The target is a MerR family transcriptional regulator from Rhodobacterales.

Target sequence: MRKTEPDVDVVDIVSLQDLCRFCQADEAWVVELVEHGVLNPSGTTIQSWRFRGLSIVRAKKARRLNQDLGINAAGIAMVLDLLDQRDAILRKLP

Starting minibinder sequence: SRRERRRREILARFGYPNLSPAELKEVLAELAAEYVENRESMSPEEREYFERALVEAADRVLNQ

Computed backbone of the complex, before any changes:
């Protein structure tokens, strides 16, 4: 399975600033995603947040749903959770 | 029942063949808005239909 998403290169752990750069998103937007559970960084303060590389892909999906379609963060959380559930089922198939 | 009619109209648009990318994005937005605002008033059958349609539409938009 090869990725078609070059934005999730070899970077395993990124800061908030790096995540925003990689997904072309404002810090305020990423903070909102964390508040709604779309992203789940480690760390206890915004300055100490550390995101896994897969968060870049998820943040880009969230930005696209919001910027292109006007879906708010609560709706994005629900949509992405439904997509996660579908992906988990499909991964169990041979 | 006006909500039920609106929901059927949204689902019917999603079922149209050969939706353009722009049309698919519009339908996705309507599916998501209706779901977020009205999922608690949906019957379990309606909710299942809407969830499947929403997931399928989102998958097609996001993975192109």
């Amino acid at each position: 399975m090869r990725k078609t998403e070059p934005d999730v290169d070899v970077v395993d752990i990124v800061s908030l600033q790096d995540l925003c750069r990689f997904c072309q998103a404002d810090e305020a937007w990423v903070v909102e995603l964390v508040e709604h559970g779309v992203l789940n960084p480690s760390g206890t303060t915004i300055q100490s947040w550390r995101f896994r590389g897969l968060s870049i892909v998820r943040a880009k999906k969230a930005r696209r749903l919001n910027q292109d379609l006007g879906i708010n963060a609560a709706g994005i959380a629900m949509v992405l959770d439904l997509l996660d559930q579908r992906d988990a089922i499909l991964r169990k198939l041979p | 029942s006006r909500r039920e009619r609106r929901r059927r109209e949204i689902l019917a648009r999603f079922g149209y063949p050969n939706l353009s990318p722009a049309e698919l994005k519009e339908v996705l937005a309507e599916l998501a808005a209706e779901y977020v605002e009205n999922r608690e008033s949906m019957s379990p059958e309606e909710r299942e239909y809407f969830e499947r349609a929403l997931v399928e539409a989102a998958d097609r938009v996001l993975n192109q």

All structures and binding outcomes here are computed predictions, not assay measurements.

Round 1 introduces L54Y, D59N and V61K into binder helix 3, and predicted binding regresses from that of the starting design. The edits enlarge a leucine, neutralize an acid and put a charge in place of a valine. Neither design docks in a reliable position, so contacts cannot explain the loss. The starting design remains the current lead.

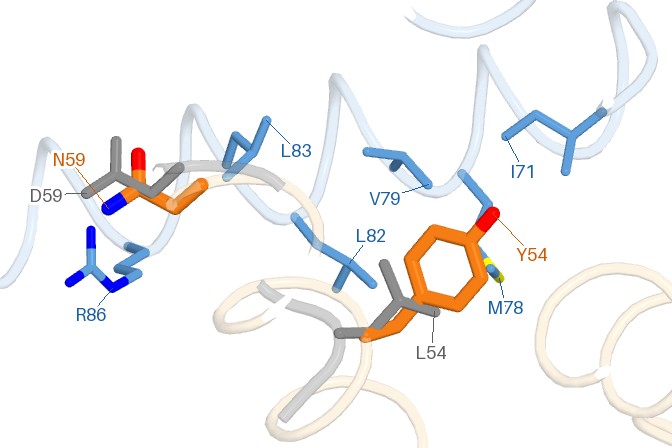
L54Y and D59N near target Met78, Leu82 and Arg86, with old side chains gray, new ones orange and target residues blue. The close-ups each come from a single predicted structure, whose polar contacts are dashed; the text goes by what most predictions agree on, which may be fewer bonds.

In round 2, L54K, V55I and A58Y make the predicted interaction weaker relative to the current lead. Binder helix 3 gains a charge, a slightly longer aliphatic side chain and a bulky ring. With no dependable model of the complex, the loss cannot be assigned to any of them.

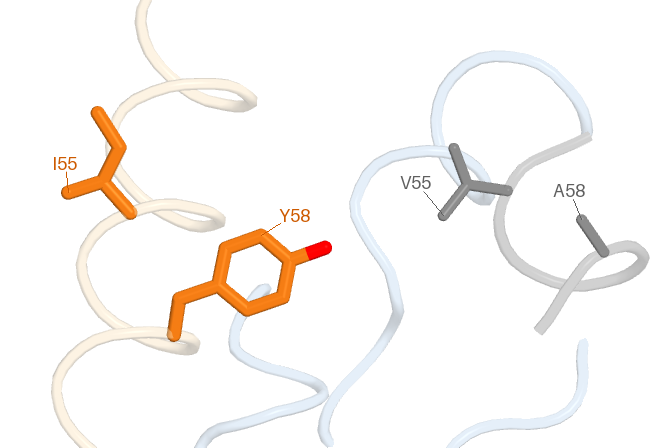
A58Y and V55I, with the old binder overlaid on the new pose and no target residue close enough to draw.

In the Y35Q, L62F and N63H variant of round 3, the modelled interaction is weakened. The binder loses an aromatic ring from helix 2 and gains rings at the end of helix 3. Its placement stays uncertain, and the edits are dropped.

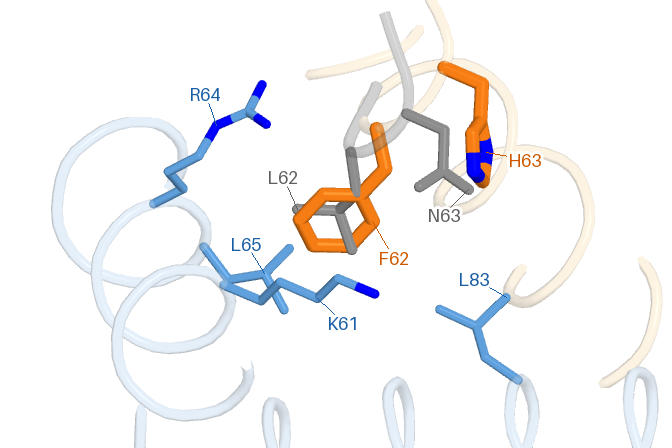
L62F and N63H beside target Lys61, Arg64, Leu65 and Leu83.

Round 4 combines Y35W, R39L and V55D, and the predicted effect on binding is negative. Binder helix 2 becomes more hydrophobic, while helix 3 trades a valine for an acid. Aspartate is costly to bury, which may contribute, but there are no trustworthy contacts to confirm this.

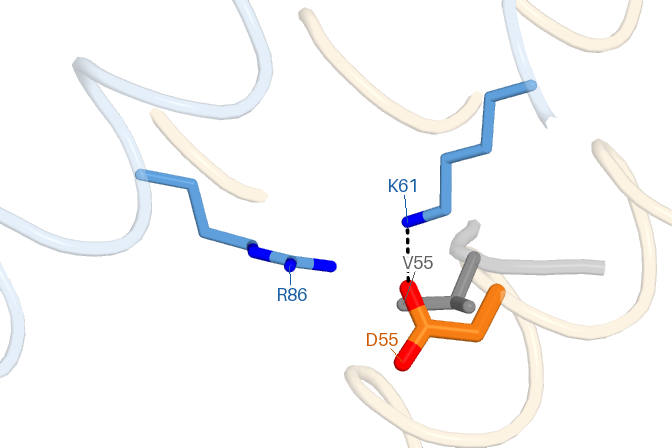
V55D with target Lys61 and Arg86, the old binder overlaid on the new pose.

With Y35I, E51L and D59S in place in round 5, the target is predicted to be engaged worse than by the current lead. Binder helix 2 loses its tyrosine and helix 3 sheds negative charge. No clear binding mode emerges, leaving the cause open.

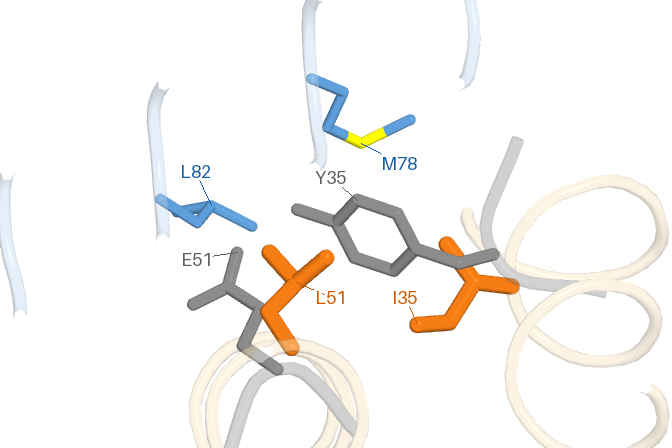
Y35I and E51L near target Met78 and Leu82.

In round 6, A58V and L62Q are expected to leave the binder holding the target about as tightly. Binder helix 3 gains hydrophobic bulk at one position and turns polar at another. The docking is still unresolved, and neither edit is kept.

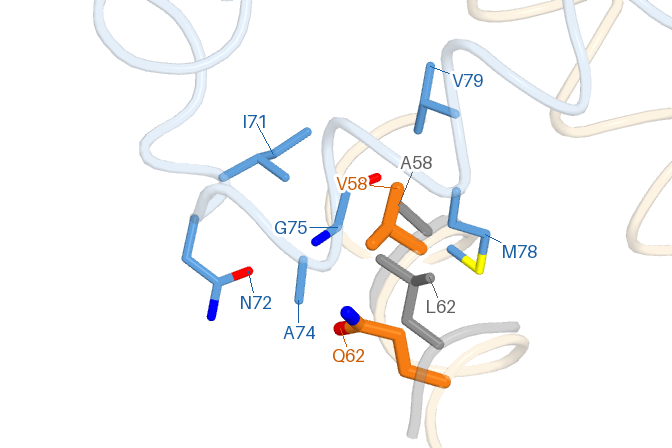
L62Q and A58V with target Ile71, Gly75, Met78 and Val79, the old binder overlaid on the new pose.

Round 7 brings K25M, D59N and N63H, a computed regression from the current lead. The binder loses a positive charge on helix 2 and a negative one on helix 3, and gains a histidine near its end. Lost charge pairing is a possible cause, though the geometry is too uncertain to show it.

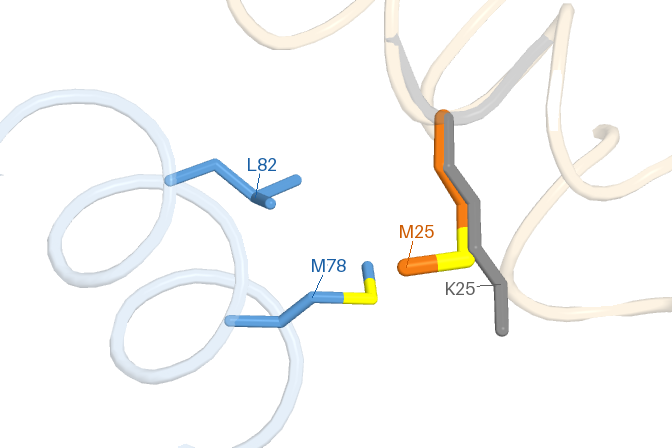
K25M with target Met78 and Leu82, the old binder overlaid on the new pose.

Relative to the current lead, R39K, V61E and L62E in round 8 make the modelled interaction weaker. Binder position 39 stays positive, while adjacent hydrophobic residues on helix 3 become acids. This may remove useful nonpolar surface, although no settled interface is available to check.

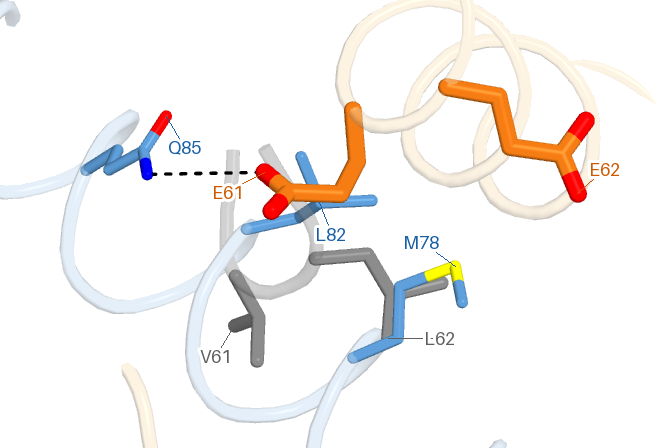
L62E and V61E with target Met78, Leu82 and Gln85, the old binder overlaid on the new pose.

In the K25Y and L62Y variant of round 9, the predicted interaction is weakened. Large rings replace a lysine on binder helix 2 and a leucine on helix 3. The binder still finds no definite site, so the loss goes unexplained.

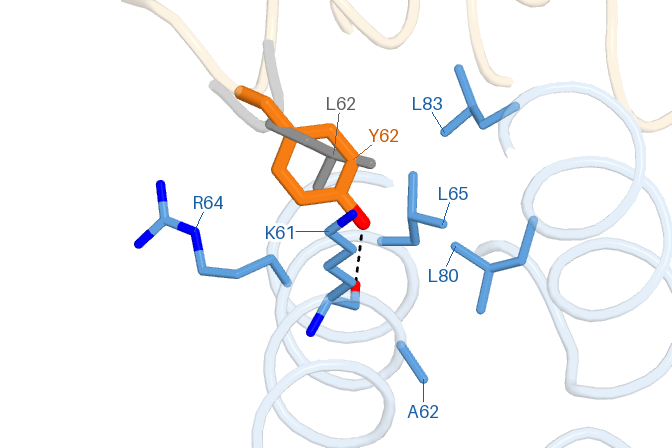
L62Y among target Lys61, Arg64, Leu65 and Leu83.

The computed effect of E51W, L54Y and V61E in round 10 is negative. Binder helix 3 acquires aromatic side chains a turn apart and an acid near its end. The added bulk yields no credible docking, and the edits are discarded.

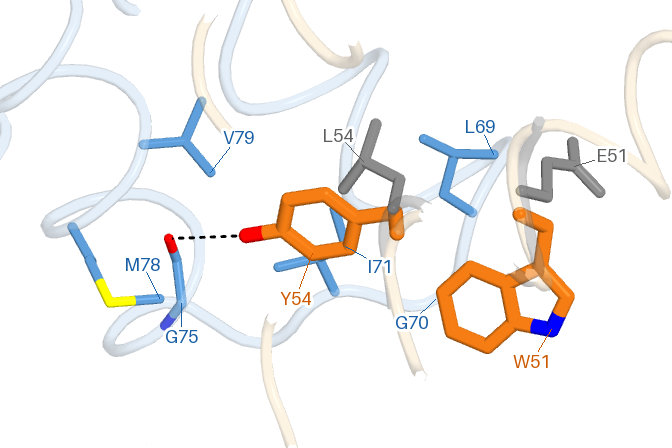
L54Y and E51W with target Leu69, Ile71, Met78 and Val79, the old binder overlaid on the new pose.

With V36Y, A58I and V61E in round 11, modelled engagement of the target is worse than for the current lead. Small side chains grow on binder helices 2 and 3. Every variant with a charge at binder position 61 has lost ground, but always alongside other edits, so its role is only suggestive.

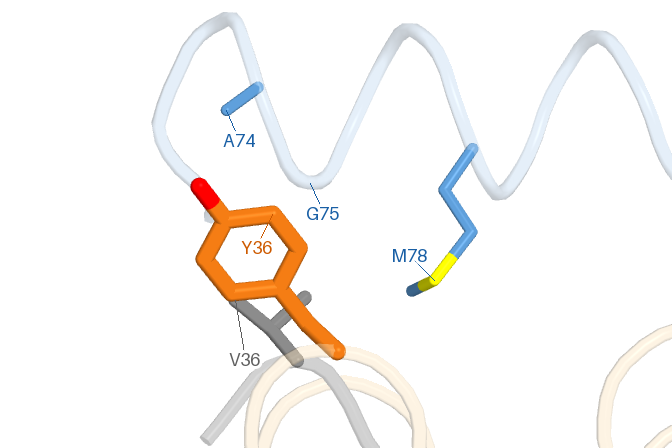
V36Y beside target Ala74, Gly75 and Met78.

In round 12, V36A, A58R and L62K are expected to leave the binder holding the target less tightly. Binder helix 2 loses some hydrophobic bulk, and long cationic side chains replace nonpolar ones on helix 3. No reliable contacts account for the result, and the starting design is still the current lead.

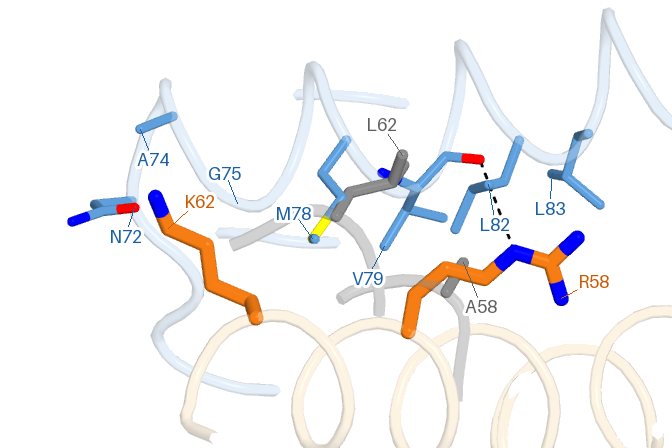
L62K and A58R with target Gly75, Met78, Val79 and Leu82, the old binder overlaid on the new pose.

Round 13 introduces V55I, V61I and Q64M, a large predicted improvement on the current lead. The binder now takes a defined position. Its Ile55, on helix 3, rests against target Leu82, Leu83 and Arg86. Farther along that helix, Ile61 meets target Leu69 and forms a backbone hydrogen bond to target Arg64. Binder Met64, in the terminal loop, only grazes target Arg64.

Isoleucine keeps the branched, nonpolar character of valine but reaches farther, which plausibly lets helix 3 fit the target's leucines. No single edit can take the credit, and V55I does not rescue the combination in round 2. All three edits are carried forward.

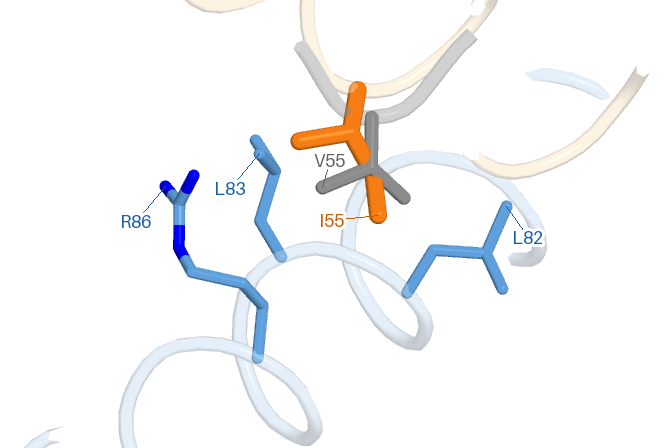
V55I with target Leu82, Leu83 and Arg86.

Relative to the current lead, F14A, L54I and N63S in round 14 make the predicted interaction stronger. On binder helix 3, Leu54 touches only target Leu82, whereas Ile54 also reaches target Met78 and Val79. Binder positions 14, on helix 1, and 63, on helix 3, have no persistent target contact before or after. Binder Ala32 loses its contact with target Ile71.

The different branching of isoleucine may suit this hydrophobic patch better, although indirect effects of the other edits cannot be excluded. This variant becomes the current lead.

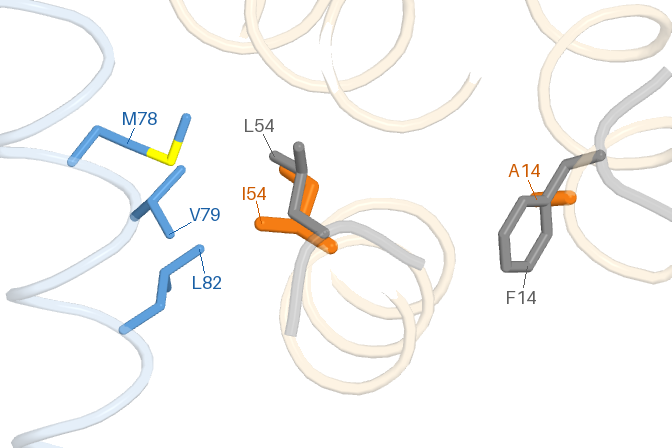
L54I and F14A, shown with target Met78, Val79 and Leu82.

In the K25R, V36A and D59E variant of round 15, the modelled interaction is weakened. On binder helix 2, Arg25 still lies against target Asp68 and Leu69 but lacks the salt bridge that Lys25 makes to that aspartate. Binder Ala36 only brushes target Met78, against which Val36 sits closely, and binder Ile54 also loses that methionine. On helix 3, binder Glu59 keeps the salt bridge of Asp59 to target Arg86 and adds contact with target Leu83.

The lost ion pair and thinner packing probably outweigh that addition. Keeping a charge does not guarantee keeping a salt bridge, which also depends on side-chain geometry. The edits are not kept.

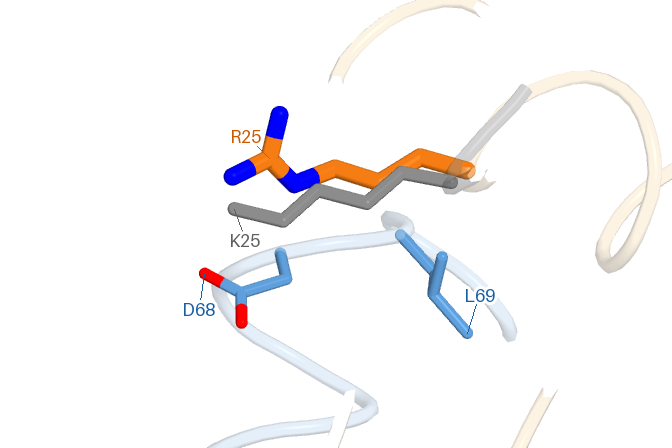
K25R beside target Asp68 and Leu69.

Round 16 pairs Y16D with L28G, and the predicted effect on binding is strongly positive. Binder position 16 lies in a loop and makes no lasting target contact as either residue. On binder helix 2, Leu28 presses against target Leu69, which Gly28 hardly reaches.

The surrounding contacts rearrange. Binder Ala29 now meets target Leu69, binder Val36 gains target Gly75, and binder Tyr35 shifts from target Met78 to Leu82. Binder Ile54 loses target Met78, and binder Leu62 loses its backbone hydrogen bond to target Arg64. Although glycine generally destabilizes helices, removing the leucine may let helix 2 settle more closely onto the target. A contribution from Y16D remains possible, and both edits are kept.

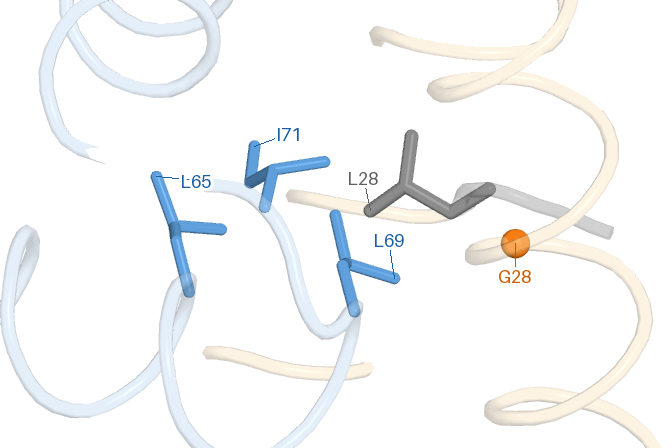
L28G near target Leu65, Leu69 and Ile71.

The round 16 design is the best overall, with a confidently modelled interface and far better predicted binding than the start. It carries F14A, Y16D, L28G, L54I, V55I, V61I, N63S and Q64M.

Final sequence: SRRERRRREILARAGDPNLSPAELKEVGAELAAEYVENRESMSPEEREYFERAIIEAADRILSM

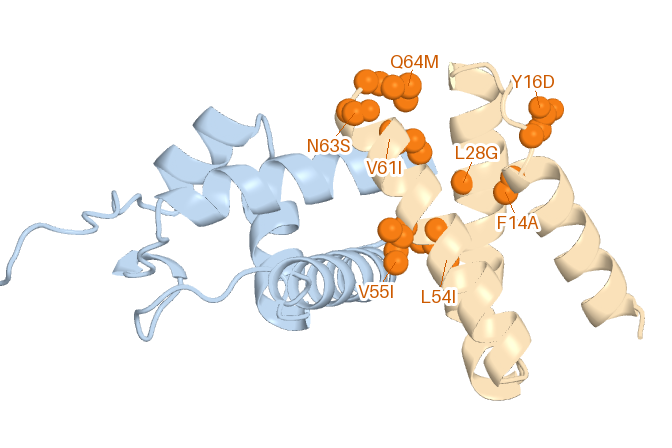
The final complex, with the target pale blue, the binder pale orange and side chains that differ from the start as orange spheres.

The predictions favor a binder that covers the target's hydrophobic helical surface with mostly aliphatic side chains. On binder helix 3, they favor isoleucine at 54 against target Val79 and Leu82, at 55 against target Leu82, Leu83 and Arg86, and at 61 against target Asp68 and Leu69. Binder Glu51, Ala58 and Leu62 extend this face to target Leu82, Leu83 and Leu65, respectively. On binder helix 2, the favored arrangement has small residues at 28 and 29 near target Leu69, Tyr35 on target Leu82, and Val36 and Arg39 on target Met78. Salt bridges join binder Lys25 to target Asp68 and binder Asp59 to target Arg86.

The predictions disfavor combinations that put charges or large rings at binder positions 54, 58 and 62, or charges at 55 and 61, as well as the one that breaks the Lys25 salt bridge while trimming Val36. Because every round changes several residues, these preferences are firmer for the combinations than for any single edit.